# Shaping a minibinder for a tautomerase family enzyme

The target is an enzyme of the 4-oxalocrotonate tautomerase family, from Alphaproteobacteria.

Target sequence: MPVAKVYVPEGILTPDQRREIIRGIHDVIVGVEKRPANSPTYVLITEIPAGDWGASGNTYVPPT

The site combines a largely hydrophobic helix face, the neighbouring strand and nearby loops. An 83-residue minibinder lays its second helix against the target helix and pairs its second strand with the target strand.

Starting design: SDEEEFSEEIKKRYPAITNIEVDLEKSKLAKEILKKLLIFIIDFFLKLKSKKLVAVEAEVGGYTIIIPIDLKKNKVKVKLKKN

The predicted pose of the binder on its target:
């Protein structure tokens, strides 16, 4: 059962862009594995609030 | 090596990505998924015209694929591990 998790800064994606990511990742996984039509593949989006993302030991604040 | 070929292909496709780190296990299926995922994710986030941090983690076919991307530093890191 494939599971994909996408971590993005909070506030950078529109609803249409969220649907585009989910569909695009799903189609890559299903297309390569040749999965049955009824086999579940999960794509989850996790938005990371400002102050919750660390990089190189520093807290990342996304540009607005 | 497979890692060098993968890195060169990504650099050729995306000249703006100046730093790529690749750590691959030997699996044709997992590498194909990883490559297509990476291309989709880079294409998607480059369209946003922003310098963002992004990460994708996928568990597929007994492998874990990890793609942290730093578009602020034009850096991509790719790791493929057997579960």
């Amino acid at each position: 059962m494939p599971v994909a998790k996408v971590y993005v800064p909070e506030g950078i994606l529109t609803p249409d862009q969220r649907r585009e990511i989910i569909r695009g990742i799903h189609d890559v996984i299903v297309g390569v594995e040749k999965r049955p039509a009824n086999s579940p593949t999960y794509v989850l989006i996790t938005e990371i609030p400002a102050g919750d993302w660390g990089a190189s030991g520093n807290t990342y604040v996304p540009p607005t | 090596s497979d890692e060098e070929e993968f890195s060169e292909e990504i650099k050729k496709r995306y000249p703006a990505i100046t730093n790529i780190e690749v750590d691959l296990e030997k699996s044709k299926l997992a590498k194909e998924i990883l490559k297509k995922l990476l291309i989709f994710i880079i294409d998607f986030f480059l369209k946003l015209k922003s310098k963002k941090l992004v990460a994708v983690e996928a568990e597929v076919g007994g492998y874990t694929i990890i793609i942290p991307i730093d578009l602020k530093k034009n850096k991509v890191k790719v790791k493929l591990k057997k579960n």

Every structure and outcome here comes from computation, not measurement. Each variant is compared with the working design, the best so far, and substitutions always refer to the binder.

## The binder's second helix and second strand

Problem: Leucine 37 rests on target Ile25 and Val28, while valine 54 grazes target Tyr7, Val8 and Trp53. In which direction do leucine 37 to tryptophan and valine 54 to isoleucine push predicted binding?

Solution: Sharply downward, so the starting design stays. The variant cannot be placed reliably on the target. Crowding by the larger side chains is plausible, but there are no contacts to confirm it.

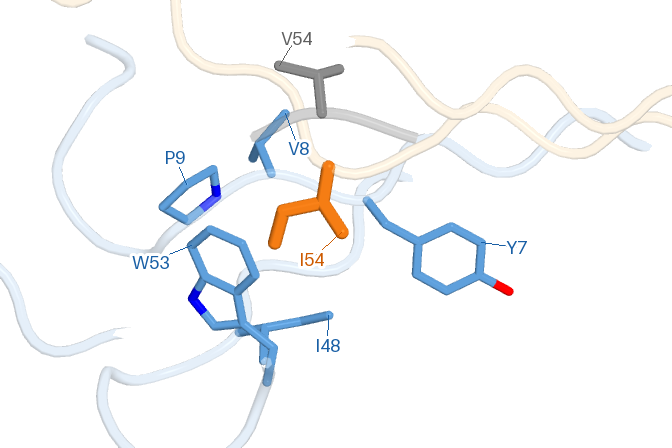
Valine 54 to isoleucine near target Tyr7, Val8 and Trp53, with the old side chain gray, the new one orange and target residues blue. In every panel, a dashed line is a polar contact in that particular model; the text counts only contacts that most of the models share.

Problem: Phenylalanine 40 covers target Ile21, Gly24 and Ile25, and valine 60 meets target Ile29 and Glu33. With phenylalanine 40 to leucine and valine 60 to histidine, is the binder predicted to become less sticky?

Solution: Yes, less sticky. The leucine keeps the same partners, while the histidine hydrogen-bonds to target Glu33 but leaves Ile29. Binder Phe45 also loses target Ile21. The polar bond may not repay the thinner hydrophobic packing.

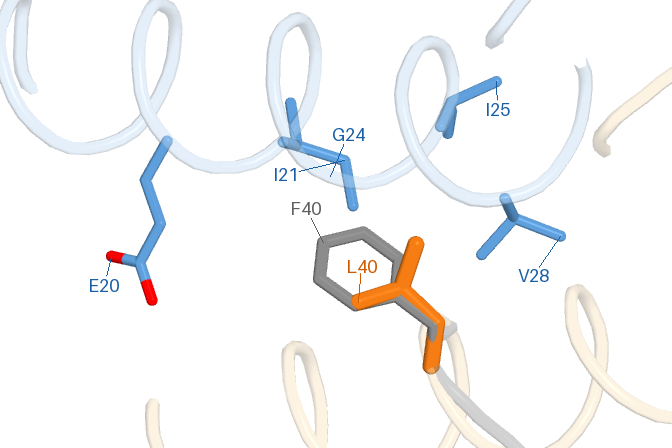
Phenylalanine 40 to leucine beside target Ile21, Gly24 and Ile25.

Problem: Phenylalanine 44 spans target Leu13, Gln17, Glu20 and Ile21, and alanine 58 touches target Ala4. Tell me if phenylalanine 44 to valine with alanine 58 to isoleucine compromises binding.

Solution: Yes, predicted binding is compromised. The valine retains only target Ile21. The isoleucine reaches target Ile29, but binder Val60 lets go of it, so the strand probably gains too little to offset the helix's loss.

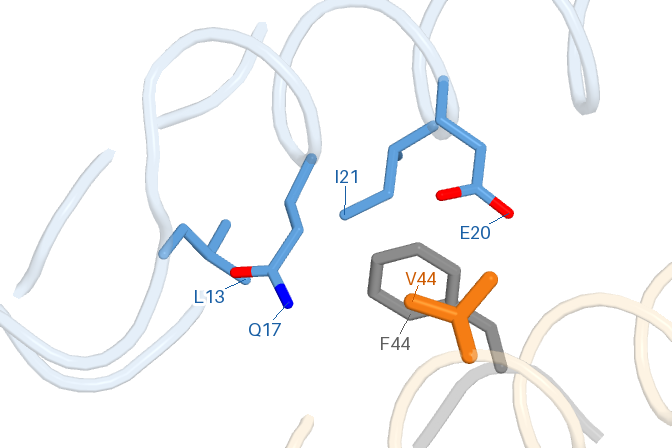
Phenylalanine 44 to valine with target Leu13, Gln17, Glu20 and Ile21.

Problem: Leucine 29 lies against target Val32 and Glu33, and leucine 37 against target Ile25 and Val28. In the model, do leucine 29 to proline and leucine 37 to serine tighten or loosen the complex?

Solution: They loosen it. Both new residues merely brush the target helix. Lost hydrophobic contact is the likely cause, and proline may also disturb the binder's helix.

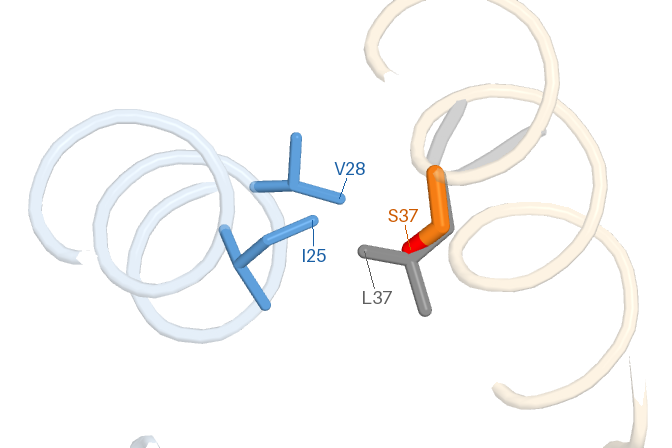
Leucine 37 to serine opposite target Ile25 and Val28.

Problem: On the strand, leucine 53 contacts target Trp53 and Tyr60, and alanine 58 contacts target Ala4. In which direction do leucine 53 to isoleucine and alanine 58 to tyrosine push predicted binding?

Solution: Nowhere much, and neither is kept. The isoleucine holds the same partners, while the tyrosine adds target Pro2, Val3 and Ile29 and hydrogen-bonds to Glu33. Backbone hydrogen bonds to target Val3 and Tyr60 disappear, perhaps cancelling the gain.

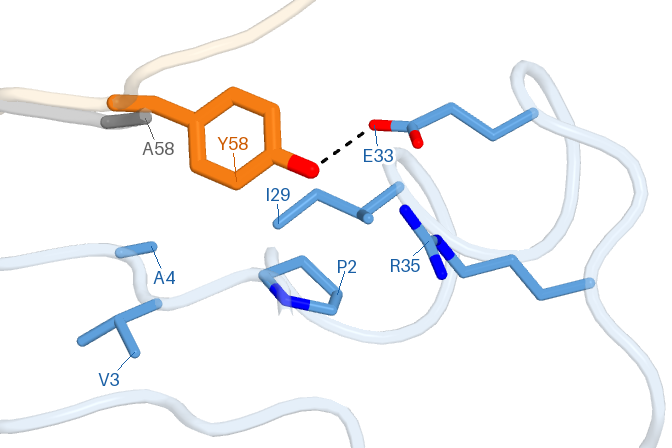
Alanine 58 to tyrosine among target Pro2, Val3, Ala4, Ile29 and Glu33.

Problem: Phenylalanine 44 covers the patch around target Ile21, and lysine 51, in the following loop, makes a backbone hydrogen bond to target Tyr60. With phenylalanine 44 to arginine and lysine 51 to tyrosine, does the modelled binder become less sticky?

Solution: Yes. The arginine forms a salt bridge with target Glu20 but abandons the rest of the patch, and the tyrosine meets target Ile12 while the bond to Tyr60 goes. A charge pair competing with water may be poor compensation.

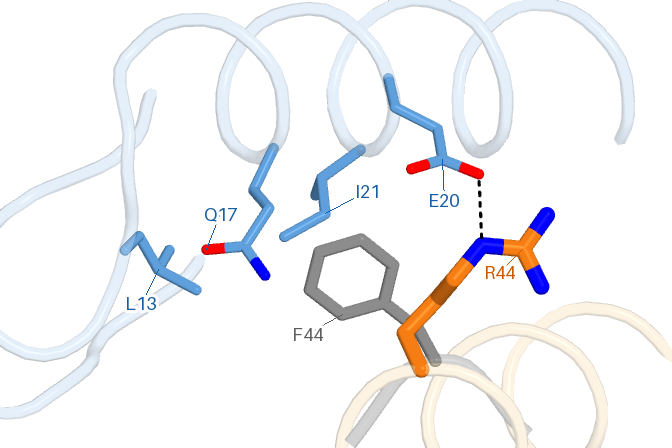
Phenylalanine 44 to arginine near target Leu13, Gln17, Glu20 and Ile21.

## The binder's first helix and third strand

Problem: Lysine 11 in the first helix and tyrosine 63 in the third strand have no lasting contact with the target. Tell me if lysine 11 to leucine with tyrosine 63 to histidine compromises binding.

Solution: No, predicted binding is about the same, and the working design stands. Neither replacement engages the target, which probably explains the indifference.

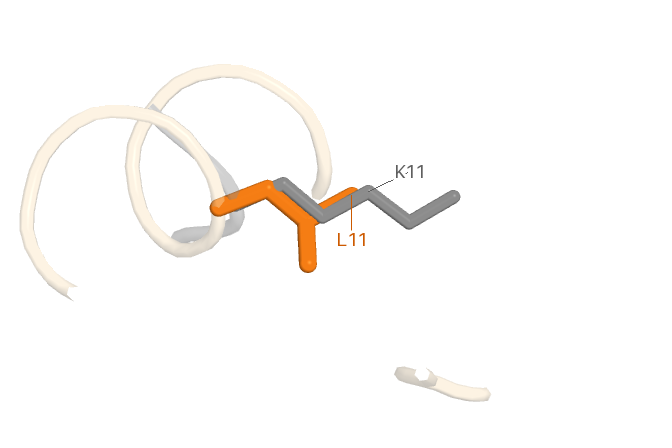
Lysine 11 to leucine, with no target residue close enough to draw.

## Along the target's helix and loops

Problem: In the second helix, glutamate 32 touches target Val32, and lysine 36 touches target Val28 and Val32. Do glutamate 32 to lysine and lysine 36 to asparagine tighten or loosen the modelled complex?

Solution: Neither appreciably, and both are set aside. The new lysine still meets target Val32, while the asparagine keeps only Val28. Tolerance of the charge reversal suggests that binder position 32 contributes mainly through its carbon chain.

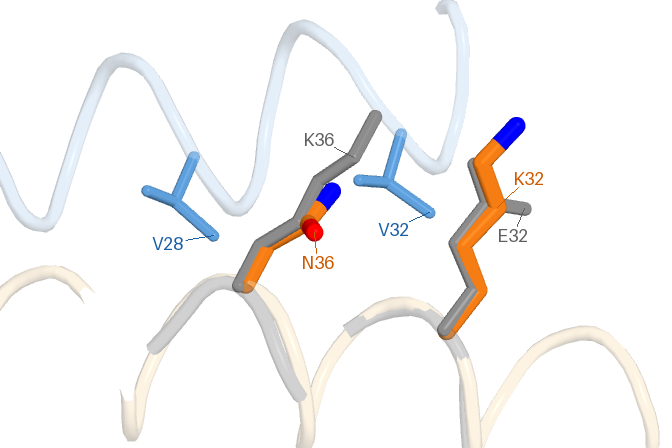
Lysine 36 to asparagine and glutamate 32 to lysine beside target Val28 and Val32.

Problem: Isoleucine 33 in the helix leans on target Val32, and lysine 52 in the loop on target Pro9 and Ile12. In which direction do isoleucine 33 to leucine and lysine 52 to arginine push predicted binding?

Solution: It stays roughly put, and the working design is unchanged. The leucine adds target Ile29 and the arginine adds target Pro63. However, binder Lys36 loses target Val28 and the backbone bond to target Tyr60 goes, apparently an even trade.

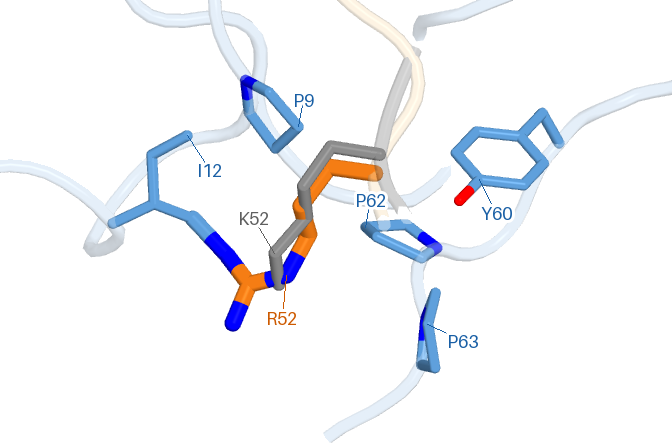
Lysine 52 to arginine near target Pro9, Ile12 and Pro63.

Problem: Phenylalanine 40 sits over target Ile21, Gly24 and Ile25, and phenylalanine 44 over target Leu13, Gln17, Glu20 and Ile21. With phenylalanine 40 to tryptophan and phenylalanine 44 to asparagine, is the binder expected to become less sticky?

Solution: Yes, less sticky. The tryptophan spreads onto target Glu20 and Val28, while binder Lys36 loses that valine and the asparagine holds nothing steadily. The wider ring seemingly cannot make up for the vacated patch.

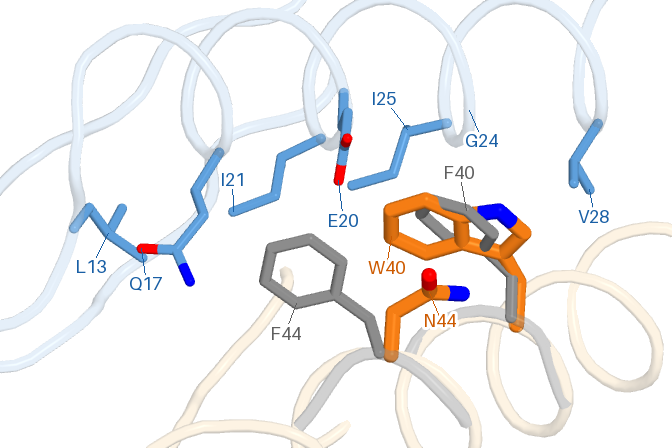
Phenylalanine 40 to tryptophan and phenylalanine 44 to asparagine along target Glu20, Ile21, Ile25 and Val28.

Problem: Isoleucine 41, in the same helix, has no stable target partner, whereas phenylalanine 44 covers the patch around target Ile21. Tell me if isoleucine 41 to methionine with phenylalanine 44 to glutamine compromises binding.

Solution: It doesn't; it strengthens predicted binding, and this variant becomes the working design. The methionine reaches target Ile25, the glutamine rests on target Glu20, and binder Phe45 gains target Ile12 and Leu13. Flexible methionine and the neighbouring ring may supply packing that the earlier replacements at 44 lacked, though neither substitution can be credited alone.

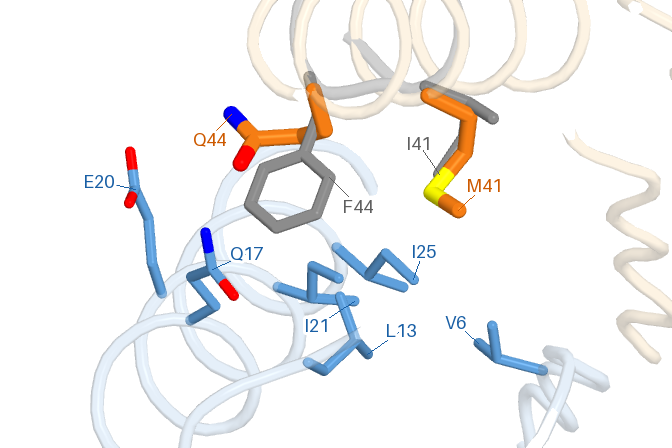
Phenylalanine 44 to glutamine and isoleucine 41 to methionine with target Glu20, Ile21 and Ile25.

## The paired strands and adjoining loop

Problem: Leucine 53 touches target Trp53 and Tyr60, and glutamate 57 pairs its backbone with target Lys5. In the model, do leucine 53 to glutamine and glutamate 57 to leucine tighten or loosen the complex?

Solution: Neither; it is essentially unchanged, and the pair is dropped. The glutamine exchanges packing against target Tyr60 for a hydrogen bond to target Trp53. The leucine preserves the strand pairing, presumably because that bond uses only backbone atoms.

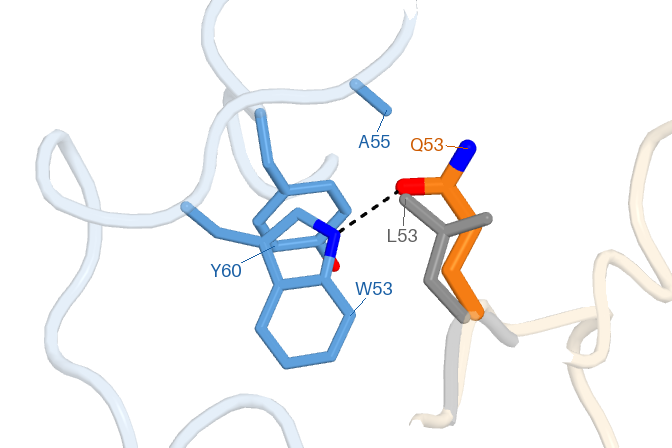
Leucine 53 to glutamine beside target Trp53, Ala55 and Tyr60.

Problem: Glutamine 44 contacts target Glu20, and valine 56 sits against target Val6. In which direction do glutamine 44 to arginine and valine 56 to aspartate push predicted binding?

Solution: Steeply downward, leaving no trustworthy arrangement to inspect. Arginine at 44 accompanied a milder loss earlier, so suspicion falls on the aspartate, which would bury a charge and suits strands poorly.

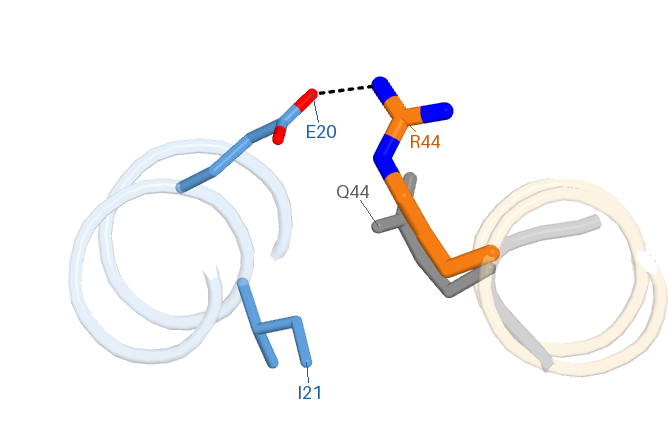
Glutamine 44 to arginine near target Glu20 and Ile21.

Problem: Phenylalanine 45 nestles among target Val8, Ile12, Leu13 and Ile21, while lysine 51 now skims target Tyr60 and Pro63. With phenylalanine 45 to arginine and lysine 51 to phenylalanine, is the binder predicted to become less sticky?

Solution: Yes, far less. The arginine finds no steady partner. The new phenylalanine reaches target Val8 and Ile12 from the loop, but apparently cannot replace a ring seated in that hydrophobic pocket.

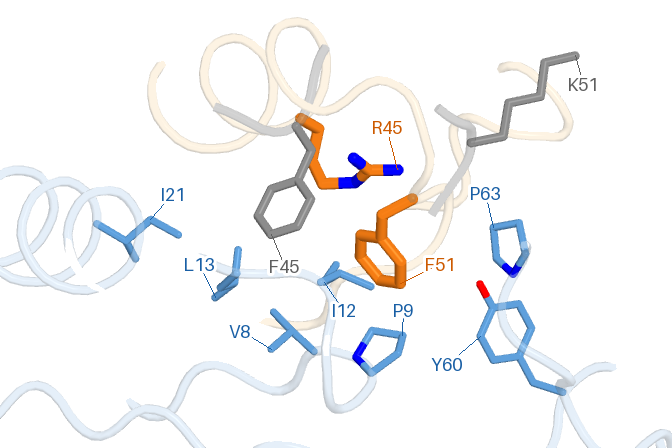
Lysine 51 to phenylalanine and phenylalanine 45 to arginine around target Val8, Ile12, Leu13 and Ile21.

## The binder's scaffold and the edges of the site

Problem: Glutamate 9 in the first helix and aspartate 23 in the first strand make no sustained target contact. Do glutamate 9 to aspartate and aspartate 23 to glutamate tighten or loosen the modelled complex?

Solution: They tighten it, and both join the working design. Neither engages the target. Binder Gln44 gains a hydrogen bond to target Glu20, but the contacts do not explain how these substitutions help.

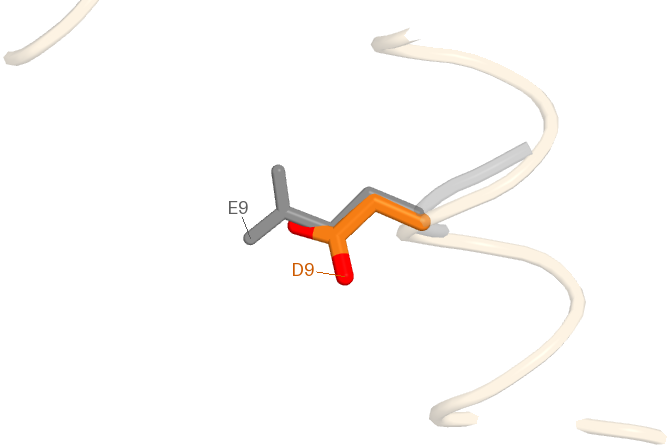
Glutamate 9 to aspartate, with no target residue near enough to show.

Problem: In the loop, serine 50 has no regular partner, while lysine 52 touches target Ile12 and hydrogen-bonds to the backbone of target Pro63. Tell me if serine 50 to tyrosine with lysine 52 to glycine compromises binding.

Solution: It doesn't; predicted binding strengthens, and both are carried forward. The tyrosine settles against target Pro9, Ile12 and Pro63, while the glycine makes only glancing contact. Aromatic rings pack well against prolines, and glycine may make room, although their contributions are not separated.

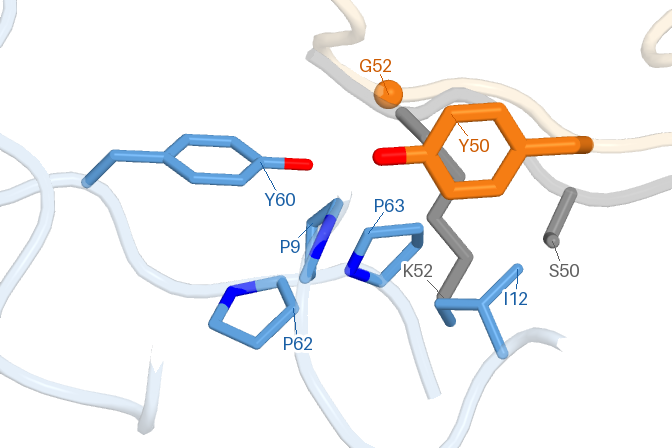
Lysine 52 to glycine and serine 50 to tyrosine among target Pro9, Ile12 and Pro63.

Problem: Leucine 29 rests on target Val32 and Glu33, and valine 60 now touches target Pro2. In which direction do leucine 29 to proline and valine 60 to phenylalanine push predicted binding?

Solution: Downward, so neither is kept. The phenylalanine adds target Glu33, but the proline scarcely reaches target Val32. Both variants with this proline lose ground, which implicates it without isolating it.

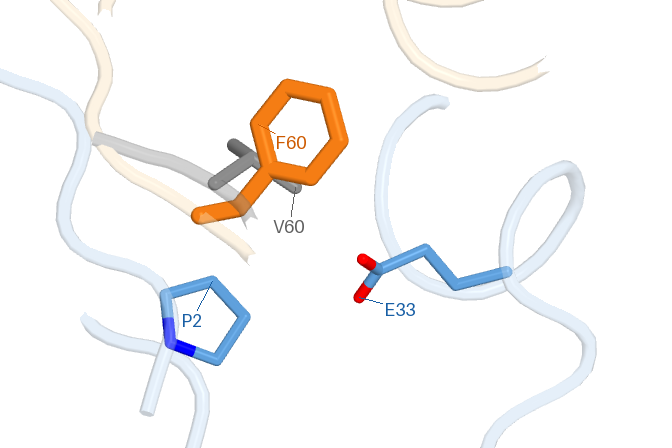
Valine 60 to phenylalanine beside target Pro2 and Glu33.

## The whole interface

The best design overall is predicted to bind far better than the start. It carries glutamate 9 to aspartate, aspartate 23 to glutamate, isoleucine 41 to methionine, phenylalanine 44 to glutamine, serine 50 to tyrosine and lysine 52 to glycine.

Final design: SDEEEFSEDIKKRYPAITNIEVELEKSKLAKEILKKLLIFMIDQFLKLKYKGLVAVEAEVGGYTIIIPIDLKKNKVKVKLKKN

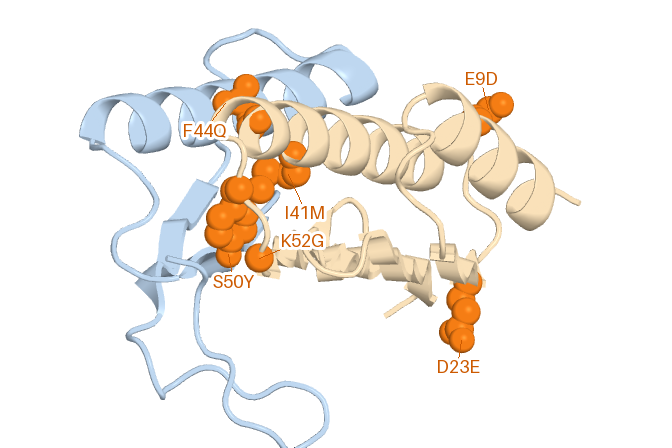
The final complex, with the target pale blue, the binder pale orange and side chains that differ from the start as orange spheres.

What does this target want? The predictions favor a hydrophobic stripe of binder Leu29, Leu37, Phe40 and Met41 along the target helix, with binder Phe45 filling the pocket of target Val8, Leu13 and Ile21. Alongside Met41, binder position 44 can be a glutamine that hydrogen-bonds to target Glu20. In the binder's loop, they favor aromatic Tyr50 together with small Gly52. Binder positions 55, 57 and 59 make the backbone pairing with target Tyr7, Lys5 and Val3, with a nonpolar side chain at binder position 56.

Because the substitutions come in pairs, individual warnings remain inferences. In the binder, the predictions discourage charge at 45 or 56, proline at 29, a very bulky or small polar residue at 37, and giving up hydrophobic packing without restoring it nearby.